# Designing a minibinder for a Bacteroidota protein

A histidine on a loop marks one edge of this binding site, which continues across a few strands to a helical stretch of mixed charged and hydrophobic side chains. The target is a putative pyridoxamine 5'-phosphate oxidase domain-containing protein from Bacteroidota. All structures and binding effects described here come from computation, and none has been measured in a laboratory.

Target sequence: MNGVNEINGFSVATLAEFFNTHHDKLLCTADKNGAPNIALMGTPRMTANGIIELELSDEPSITLQNMRENKEVVFMLYLSGQRARDYSGARIYAEVAEIITSGEKLDKIREGIRQRFGNEKADGIKATVNCRIKKVRPIVDRGQQWNEAAFEKG

Starting binder: SREELEEELLFILVLLAYSQDELHDAENNGDKKKAKKVKKEMKGYKDQAKAVRKKLAEVDENSDKSR

Predicted structure:
């Protein structure tokens, strides 16, 4: 089974390259009633088959609580420009597919982080979450052409 | 196997994401020596990821030809 190869006419690989090379990601979640929360994150990454993986280090976190109650999430990242149409970036609509709080996958991630980045960072990891991308929208949609050039600022 | 390659790639992506976070901190702190070291390590991870992606593409291409 192949994963999602294109979203809104873009290859997932192009989207993943932009996502993985820009540090600041905003993550919007909501509780079961729709009450929103926004968090700023640096370590989410996107796979070539349209999965976003991230670790949650807070204990207990509003983000994690919301993800358990409401699977719909949005990631946003952008680079500002002179005018609205000059902004790079995307709003990425996704759904939580898996929340992992114990087991071999989490243990491997924690141990890898421990070996390279130390005990404190590793011990702080409480969960890993996989989100499946559903659709992508521009940061600002005013009918402008929406193509891969929006992600070329590197 | 395809599963082993996918697992390897996922782990490289973890290391890249955390290295980018480390680079961000080093640059914000003005620690140019640390930033240079982290950039070199990230290049290594990027090269490894590229190699794994190439192998995955070869596996997928061969599977499609078998169909």
């Amino acid at each position: 089974m192949n994963g999602v190869n294109e979203i809104n006419g873009f290859s997932v690989a192009t989207l993943a390259e932009f996502f993985n090379t820009h540090h600041d990601k905003l993550l919007c979640t909501a509780d079961k009633n729709g009450a929103p929360n926004i968090a700023l994150m640096g370590t989410p990454r996107m796979t070539a088959n349209g999965i976003i993986e991230l670790e949650l280090s807070d204990e207990p976190s509003i983000t994690l609580q919301n993800m358990r109650e409401n699977k719909e999430v949005v990631f946003m990242l952008y680079l500002s420009g002179q005018r609205a149409r000059d902004y790079s970036g995307a709003r990425i609509y996704a759904e939580v597919a898996e929340i992992i709080t114990s087991g071999e996958k989490l243990d491997k991630i924690r141990e890898g982080i421990r070996q390279r980045f130390g005990n404190e960072k590793a011990d702080g990891i409480k969960a890993t979450v996989n989100c499946r991308i559903k659709k992508v929208r521009p940061i600002v949609d005013r009918g402008q052409q929406w193509n891969e050039a929006a992600f070329e600022k590197g | 196997s395809r599963e082993e390659l996918e697992e390897e790639l996922l782990f490289i992506l973890v290391l890249l994401a955390y290295s980018q976070d480390e680079l961000h901190d080093a640059e914000n702190n003005g620690d140019k020596k640390k930033a240079k070291k982290v950039k070199k390590e990230m290049k290594g991870y990027k090269d490894q990821a590229k190699a794994v992606r190439k192998k995955l593409a070869e596996v997928d291409e061969n599977s499609d030809k078998s169909r």

The 67-residue binder lays its first helix along the site, and mutations fall in that helix unless stated otherwise. Each round mutates the running best and is compared with it.

## Round 1: L9→E and A49→L

Q: I only have budget for variants that improve predicted binding. Does L9→E with A49→L qualify?

A: It qualifies; predicted binding goes up. Neither position 9 nor position 49, in the binder's second helix, steadily touches the target before or after. The binder's D21 gains packing against target H23, but the contacts offer little explanation. An indirect effect on how the helices sit is possible. Both mutations join the running best.

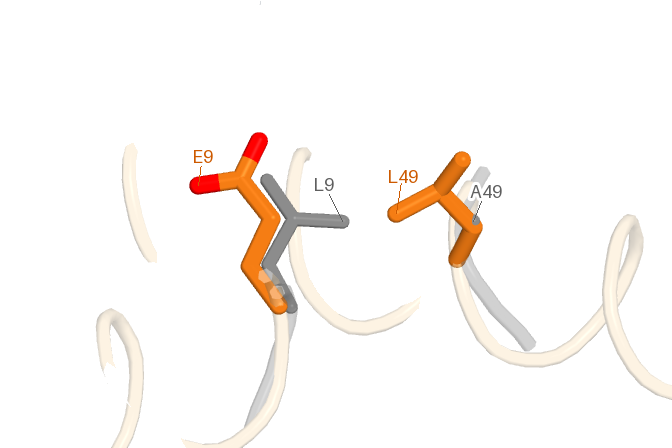
L9→E and A49→L, with old side chains gray and new ones orange; target residues, blue in these close-ups, are too distant to appear here. These views use one predicted model apiece and draw its polar contacts as dashes; a bond that most other predictions lack is treated as absent in the text.

## Round 2: V14→A and Y18→F

Q: Gain, loss or no change from V14→A with Y18→F?

A: A predicted loss. The binder's V14 spans target R45 and I113, whereas alanine reaches only R45. Phenylalanine at 18 keeps the ring against target T43, I113, F117 and K121 and adds I125, but lacks the hydroxyl that hydrogen-bonds to target E55. Either the thinner packing or the missing bond could be responsible. The running best stays.

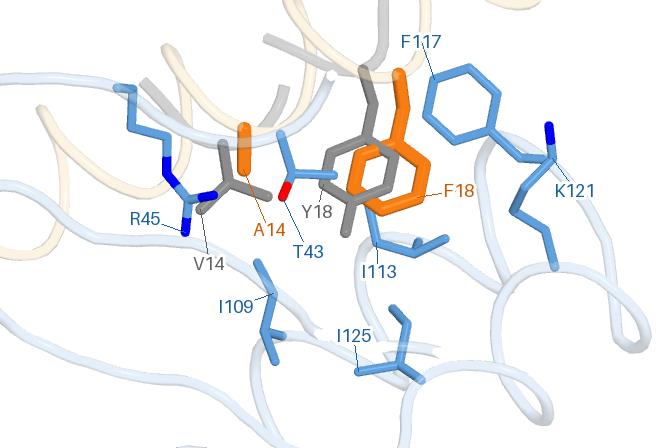
V14→A and Y18→F among target T43, R45, I113, F117 and K121.

## Round 3: S19→L and Q20→P

Q: Is S19→L with Q20→P a gain-of-affinity change?

A: No, it reduces predicted affinity. Leucine rests on target F117, which serine only grazes. Proline, however, trades the binder's Q20 hydrogen bond to the backbone of target N20, and its packing on T21, for contact with H23. Proline also disrupts helices, which may be why the binder's Y18 loses its bond to target E55. Neither mutation is kept.

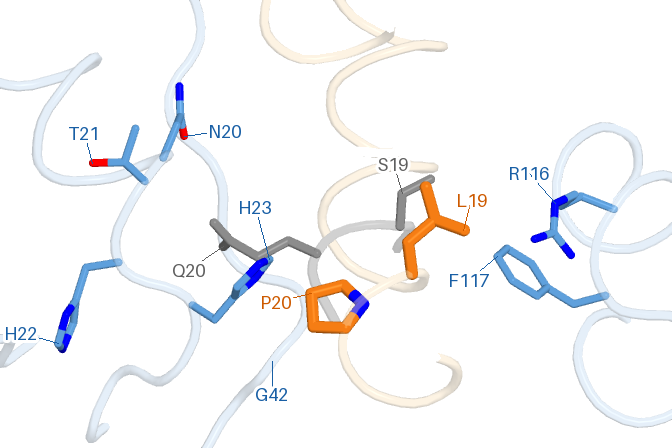
S19→L and Q20→P beside target N20, T21, H23 and F117.

## Round 4: D21→Q and H24→K

Q: Briefly: D21→Q with H24→K, and binding?

A: The pair severely impairs predicted binding. The binder's D21 hydrogen-bonds to target H23, packs against H23 and T43, and forms a salt bridge with K121. Longer, neutral glutamine retains only the H23 packing. Lysine at 24 stays against H23, as histidine does, and adds a salt bridge to target D24, which apparently cannot compensate. Both are discarded.

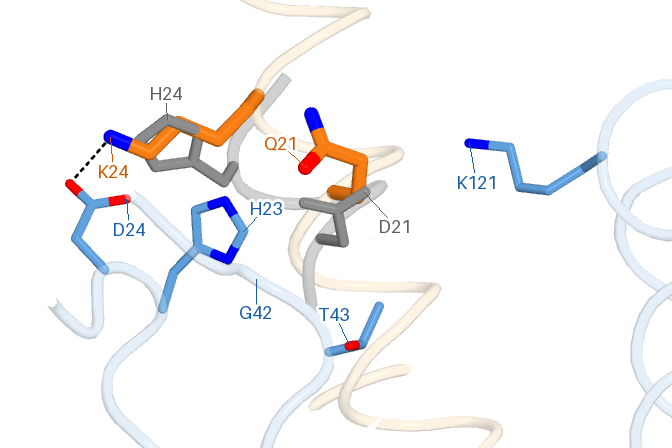
D21→Q and H24→K near target H23, D24, T43 and K121.

## Round 5: L15→A and E22→D

Q: Is binding to the target preserved in the L15→A, E22→D variant?

A: No, it is predicted to fall sharply. Shortening the binder's E22 keeps it against target F117 but moves its salt bridge from R116 to K121, while the binder's D21 loses its own bridge to K121. The two acids may be competing. The binder's L15 only brushes target G112 and F117, and alanine just F117, so any cost there may be indirect. The running best is unchanged.

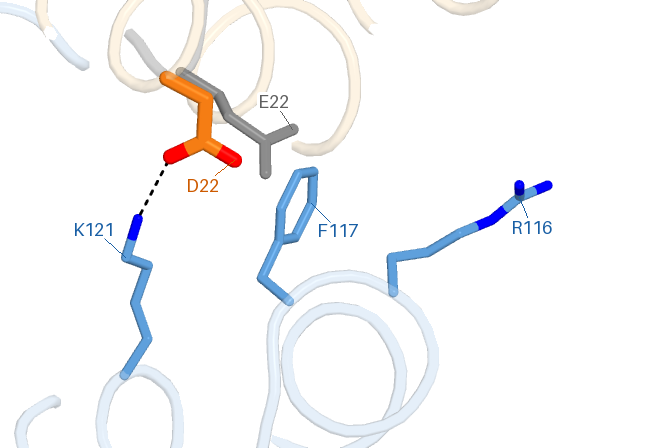
E22→D beside target R116, F117 and K121.

## Round 6: L10→F and A17→I

Q: Characterise the effect of L10→F with A17→I on binding to the target.

A: Unfavourable: modelled binding suffers. Phenylalanine reaches target E53, K105 and I109, where leucine only skims T47 and E53. Isoleucine keeps alanine's contacts with target T43 and R45 and adds N20. Yet the binder's L13 leaves target T47, and its V14 leaves I113. The extra bulk may prop the helix away from its seat. Neither mutation carries forward.

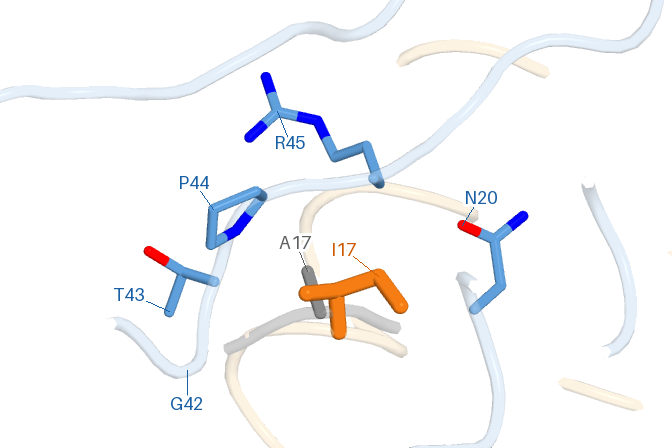
A17→I against target N20, T43 and R45.

## Round 7: V14→Q and Q20→E

Q: On my budget, only better predicted binders count. Does V14→Q with Q20→E qualify?

A: It doesn't; predicted binding goes down steeply. Glutamine at 14 keeps valine's contacts and hydrogen-bonds to target E55, but the binder's Y18 loses that same partner, and its A17 leaves target T43 and R45. Glutamate at 20 has no amide to donate a hydrogen bond, which plausibly explains its lost link to the target's N20 backbone. It lies against target H23 instead of T21. The pair is dropped.

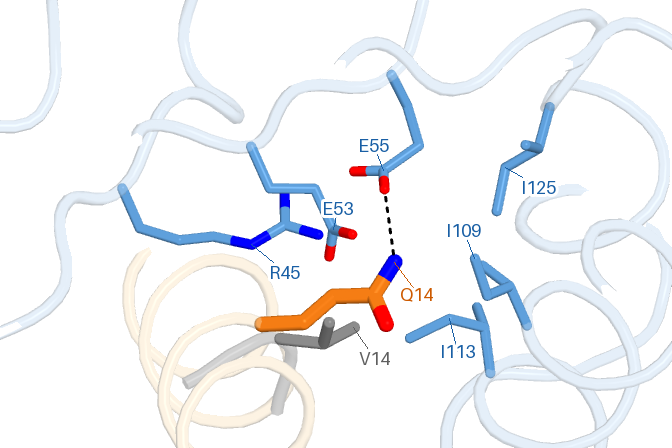
V14→Q near target R45, E55 and I113.

## Round 8: A17→G and R53→I

Q: Do A17→G and R53→I bring a gain, a loss or no change?

A: A large predicted loss. Without alanine's methyl group, position 17 gives up its packing on target T43 and R45 and only grazes G42 and T43. Glycine may also loosen the helix: the binder's Y18 and D21 lose their links to target E55 and K121. Position 53, in the second helix, scarcely meets target A48 with either side chain, although its share of the loss is unknown. The running best stands.

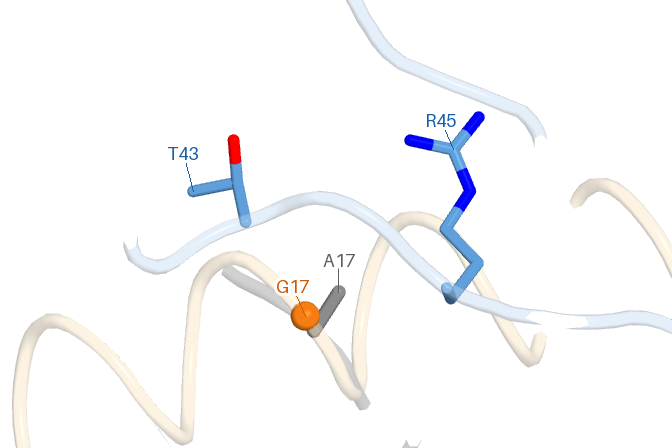
A17→G opposite target T43 and R45.

## Round 9: L15→E and E41→W

Q: Is L15→E with E41→W a gain-of-affinity change?

A: No, it greatly reduces predicted affinity. Glutamate at 15 forms a salt bridge with target R116, while tryptophan at 41, in the second helix, gives up that same bridge and finds no lasting contact. As in round 5, the binder's F11 leaves target G112 and its D21 stops packing on H23, suggesting that leucine at 15 helps position the helix. Neither mutation is retained.

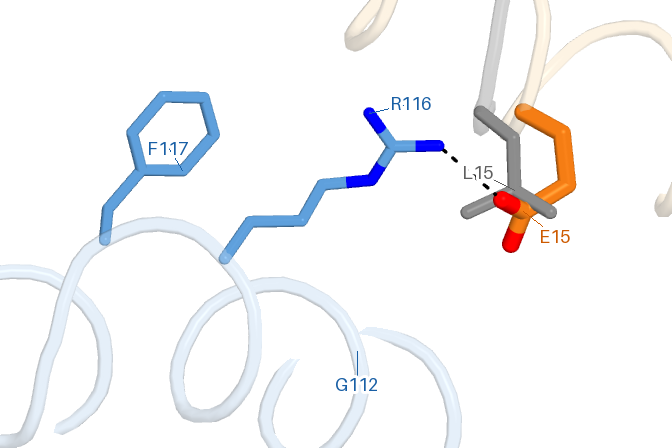
L15→E near target G112, R116 and F117.

## Round 10: D21→E and H24→Y

Q: Briefly: what do D21→E and H24→Y do to binding?

A: They impair it in the prediction. Glutamate keeps the salt bridge with target K121 and the packing on T43, but loses both the hydrogen bond and the packing with H23. Tyrosine at 24 rests on target H23 much as histidine does. Charge alone therefore seems insufficient at 21, where aspartate's shorter reach may suit the loop better. The running best stays.

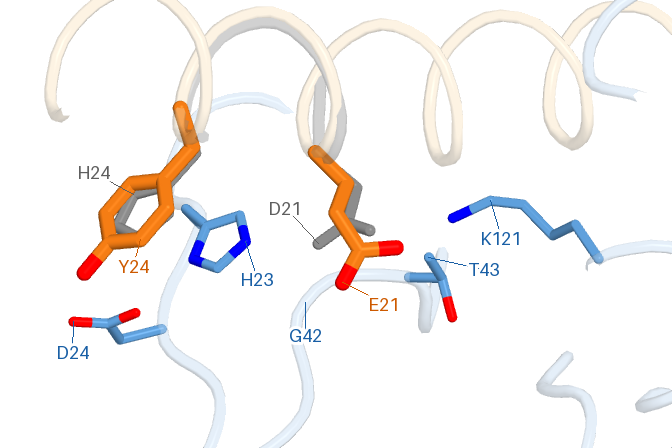
D21→E and H24→Y around target H23, T43 and K121.

## Round 11: L13→S and E41→W

Q: Does the L13→S, E41→W variant preserve binding to the target?

A: No, predicted binding is reduced. The binder's L13 covers target R45 and T47 on the strands, while small, polar serine keeps only R45. Tryptophan at 41 this time lies against target R116 and F117, again without a salt bridge. The binder's Y18 also loses its bond to target E55, so reduced packing at 13 may unsettle the helix further along. Both mutations are set aside.

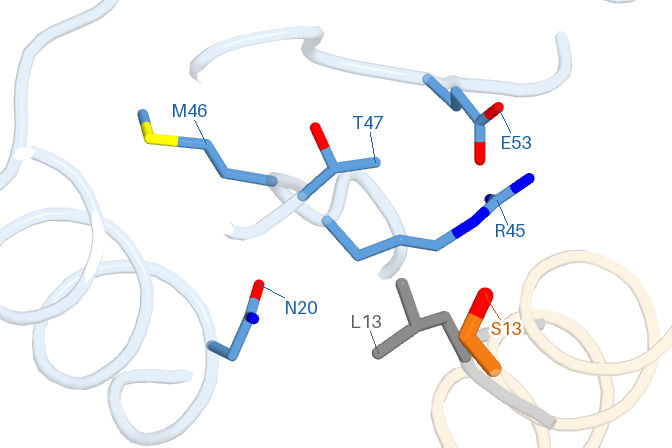
L13→S beside target R45 and T47.

## Round 12: E41→D and R53→K

Q: Characterise the effect of E41→D with R53→K on binding.

A: Neutral: predicted binding is about the same. Both mutations preserve charge in the second helix. The shorter acid loses its salt bridge to target R116, while lysine forms one with target E17, in place of arginine's glancing contact with A48. These changes may cancel, or both bridges may matter little. The running best is kept.

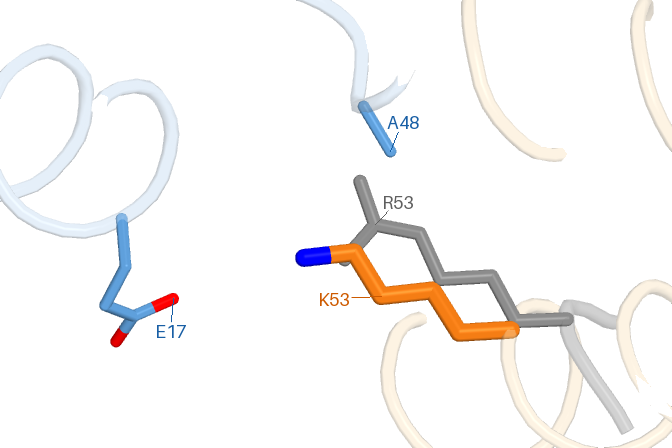
R53→K near target E17 and A48.

## Round 13: E6→Q and F11→M

Q: My budget covers only predicted improvements. Does E6→Q with F11→M qualify?

A: It qualifies; predicted binding rises. Position 6 has no stable target contact in either form. At 11, phenylalanine lies against target G112, whereas methionine lies against K108. A flexible, nonpolar chain may fit well along the lysine's hydrocarbon stem, but removing a negative charge at 6 could also contribute. Both mutations enter the running best.

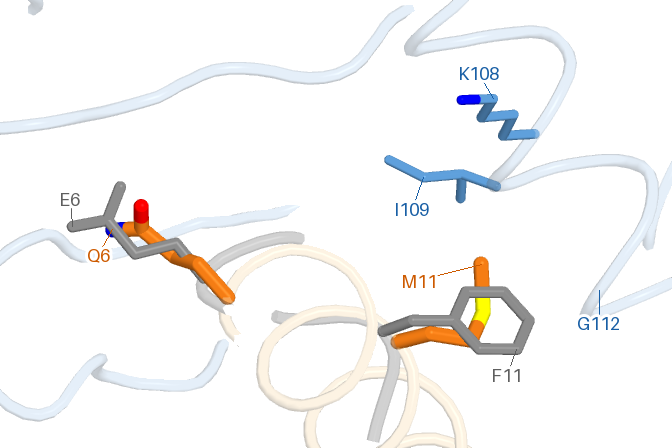
E6→Q and F11→M, with target K108, I109 and G112.

## Round 14: L15→S and H24→Y

Q: Gain, loss or no change from L15→S with H24→Y?

A: A heavy predicted loss. Serine only skims target F117, while leucine also brushes G112 and R116. Tyrosine at 24 now loses target H23, and the binder's Q20 lets go of target N20 and T21. Rounds 5 and 9 also pair a replacement of L15 with a large drop. That hints at a structural role for the leucine, though it is never mutated alone. The running best holds.

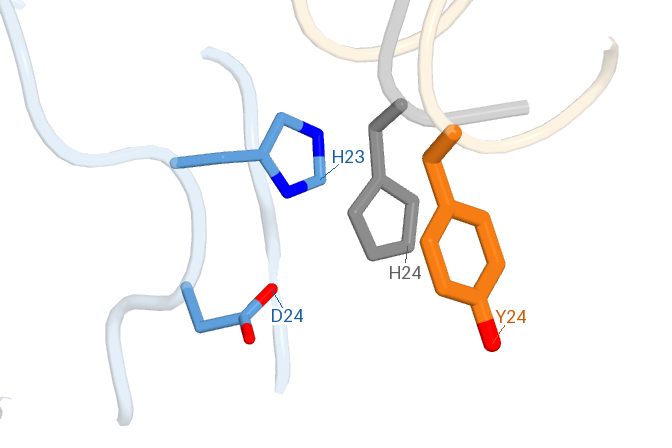
H24→Y near target H23 and D24.

## Round 15: L10→M and D21→N

Q: Is L10→M with D21→N a gain-of-affinity change?

A: No, it strongly reduces predicted affinity. Methionine moves from leucine's partner, target T47, toward K105 and I109, much as phenylalanine does in round 6. Asparagine keeps the hydrogen bond to target H23 but loses the packing on H23 and T43, along with the negative charge. Taken with rounds 4 and 10, this suggests that position 21 needs both aspartate's length and its charge. The pair is discarded.

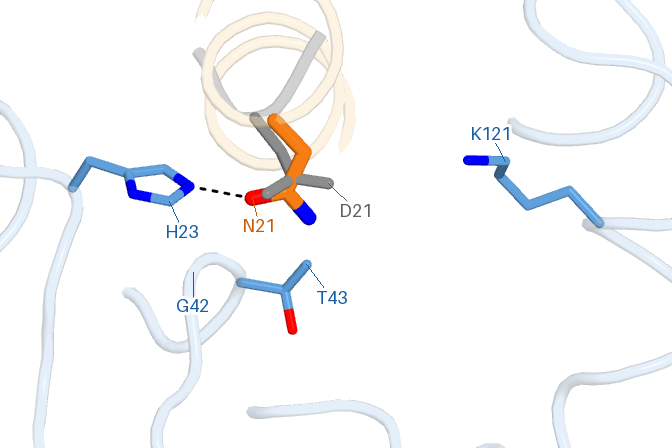
D21→N among target H23, T43 and K121.

## Round 16: E9→K and Y18→I

Q: Briefly: E9→K with Y18→I, and binding?

A: They markedly impair predicted binding. Isoleucine still meets target I113, F117 and K121, but loses tyrosine's T43 contact and E55 hydrogen bond. The charge reversal at 9 swaps a faint touch on target A48 for one on N20. The binder shifts, and its L13, A17 and Q20 lose contacts with target T47, R45 and N20, respectively. Tyrosine may help fix the helix in place. Neither mutation is kept.

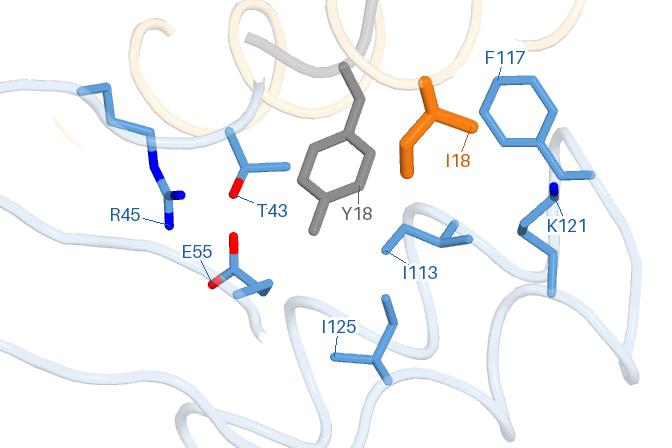
Y18→I among target T43, E55, I113, F117 and K121.

## Round 17: D21→E and E22→K

Q: Is binding to the target preserved with D21→E and E22→K?

A: No, predicted binding is far weaker. The variant cannot be placed reliably on the target, so its contacts are unknown. In the running best, D21 engages target H23 and T43, and E22 engages target R116 and F117. D21→E appears with a smaller loss in round 10, so repulsion between the new lysine and target R116 or K121 may add to the damage. The running best stays.

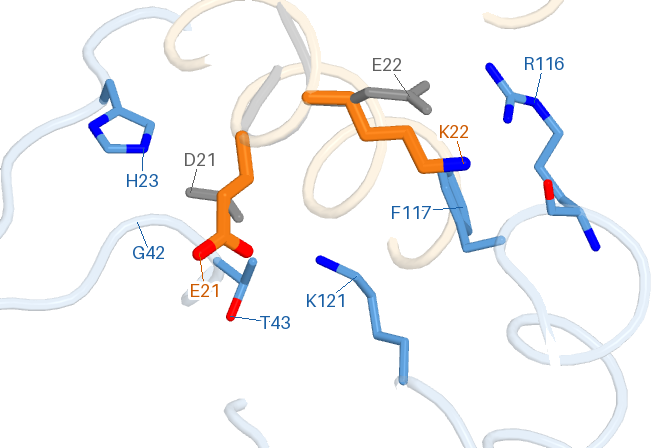
D21→E and E22→K, overlaid on the earlier design's pose, near target H23, T43, R116, F117 and K121.

## Round 18: V14→Y and Y45→Q

Q: Characterise the effect of V14→Y with Y45→Q on binding to the target.

A: Very unfavourable: modelled binding suffers badly. Tyrosine at 14 adds target T43, E55, I109 and I125 to valine's R45 and I113. However, the binder shifts, its E7 loses a salt bridge with target K108, and its L13 and A17 lose T47 and R45, respectively. The ring is probably too large for the original seat. In the second helix, the binder's Y45→Q removes a faint contact with target R116. Both are dropped.

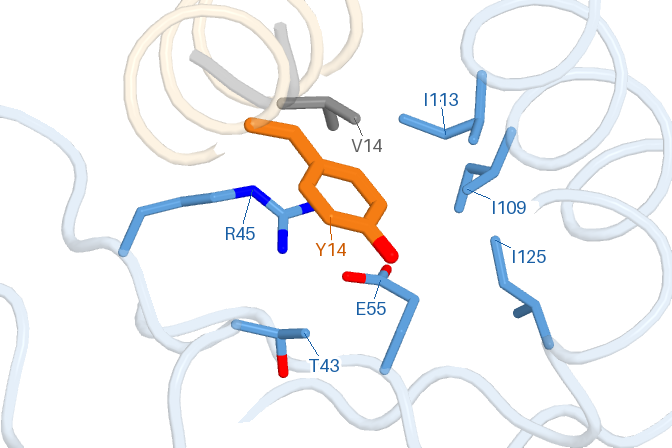
V14→Y among target T43, R45, E55, I109, I113 and I125.

## What the target wants

The overall best is the round 13 design, carrying E6→Q, L9→E, F11→M and A49→L. It is predicted to bind far better than the start, and its interface is modelled with confidence.

Final binder: SREELQEEELMILVLLAYSQDELHDAENNGDKKKAKKVKKEMKGYKDQLKAVRKKLAEVDENSDKSR

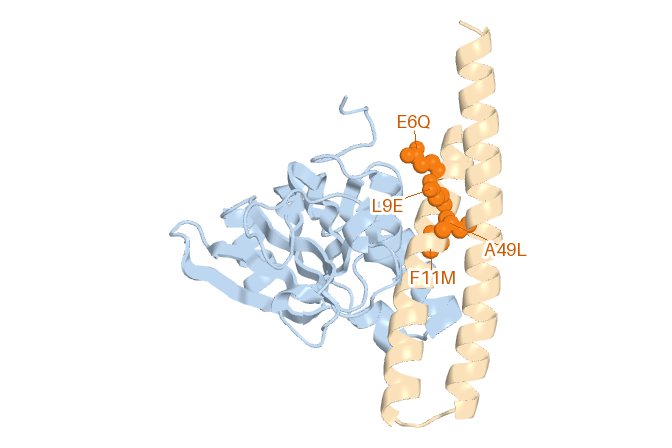
The final complex, with the target pale blue, the binder pale orange and side chains that differ from the start as orange spheres.

Because mutations come in pairs, preferences at single positions are inferences. The predictions favor a helix with closely fitted nonpolar residues: leucines at 10 and 13 on target T47, methionine at 11 on K108, valine at 14 between R45 and I113, and alanine at 17 against T43 and R45. They also favor leucine at 15, despite its slight contact.

For the polar contacts, they favor tyrosine at 18, packed against target I113 and F117 and bonded to E55, and glutamine at 20, bonded to the target's N20 backbone. Aspartate at 21 and histidine at 24 meet target H23. Glutamates at 7 and 22 face target K108 and R116, while the R116 bridge from binder position 41 appears more negotiable.

The predictions argue against proline or glycine in the middle of this helix, extra bulk at 10, 14 or 17, a small polar residue at 13, replacing D21, and positive charge at 22. New contacts seem to bring little when they displace those that seat the helix.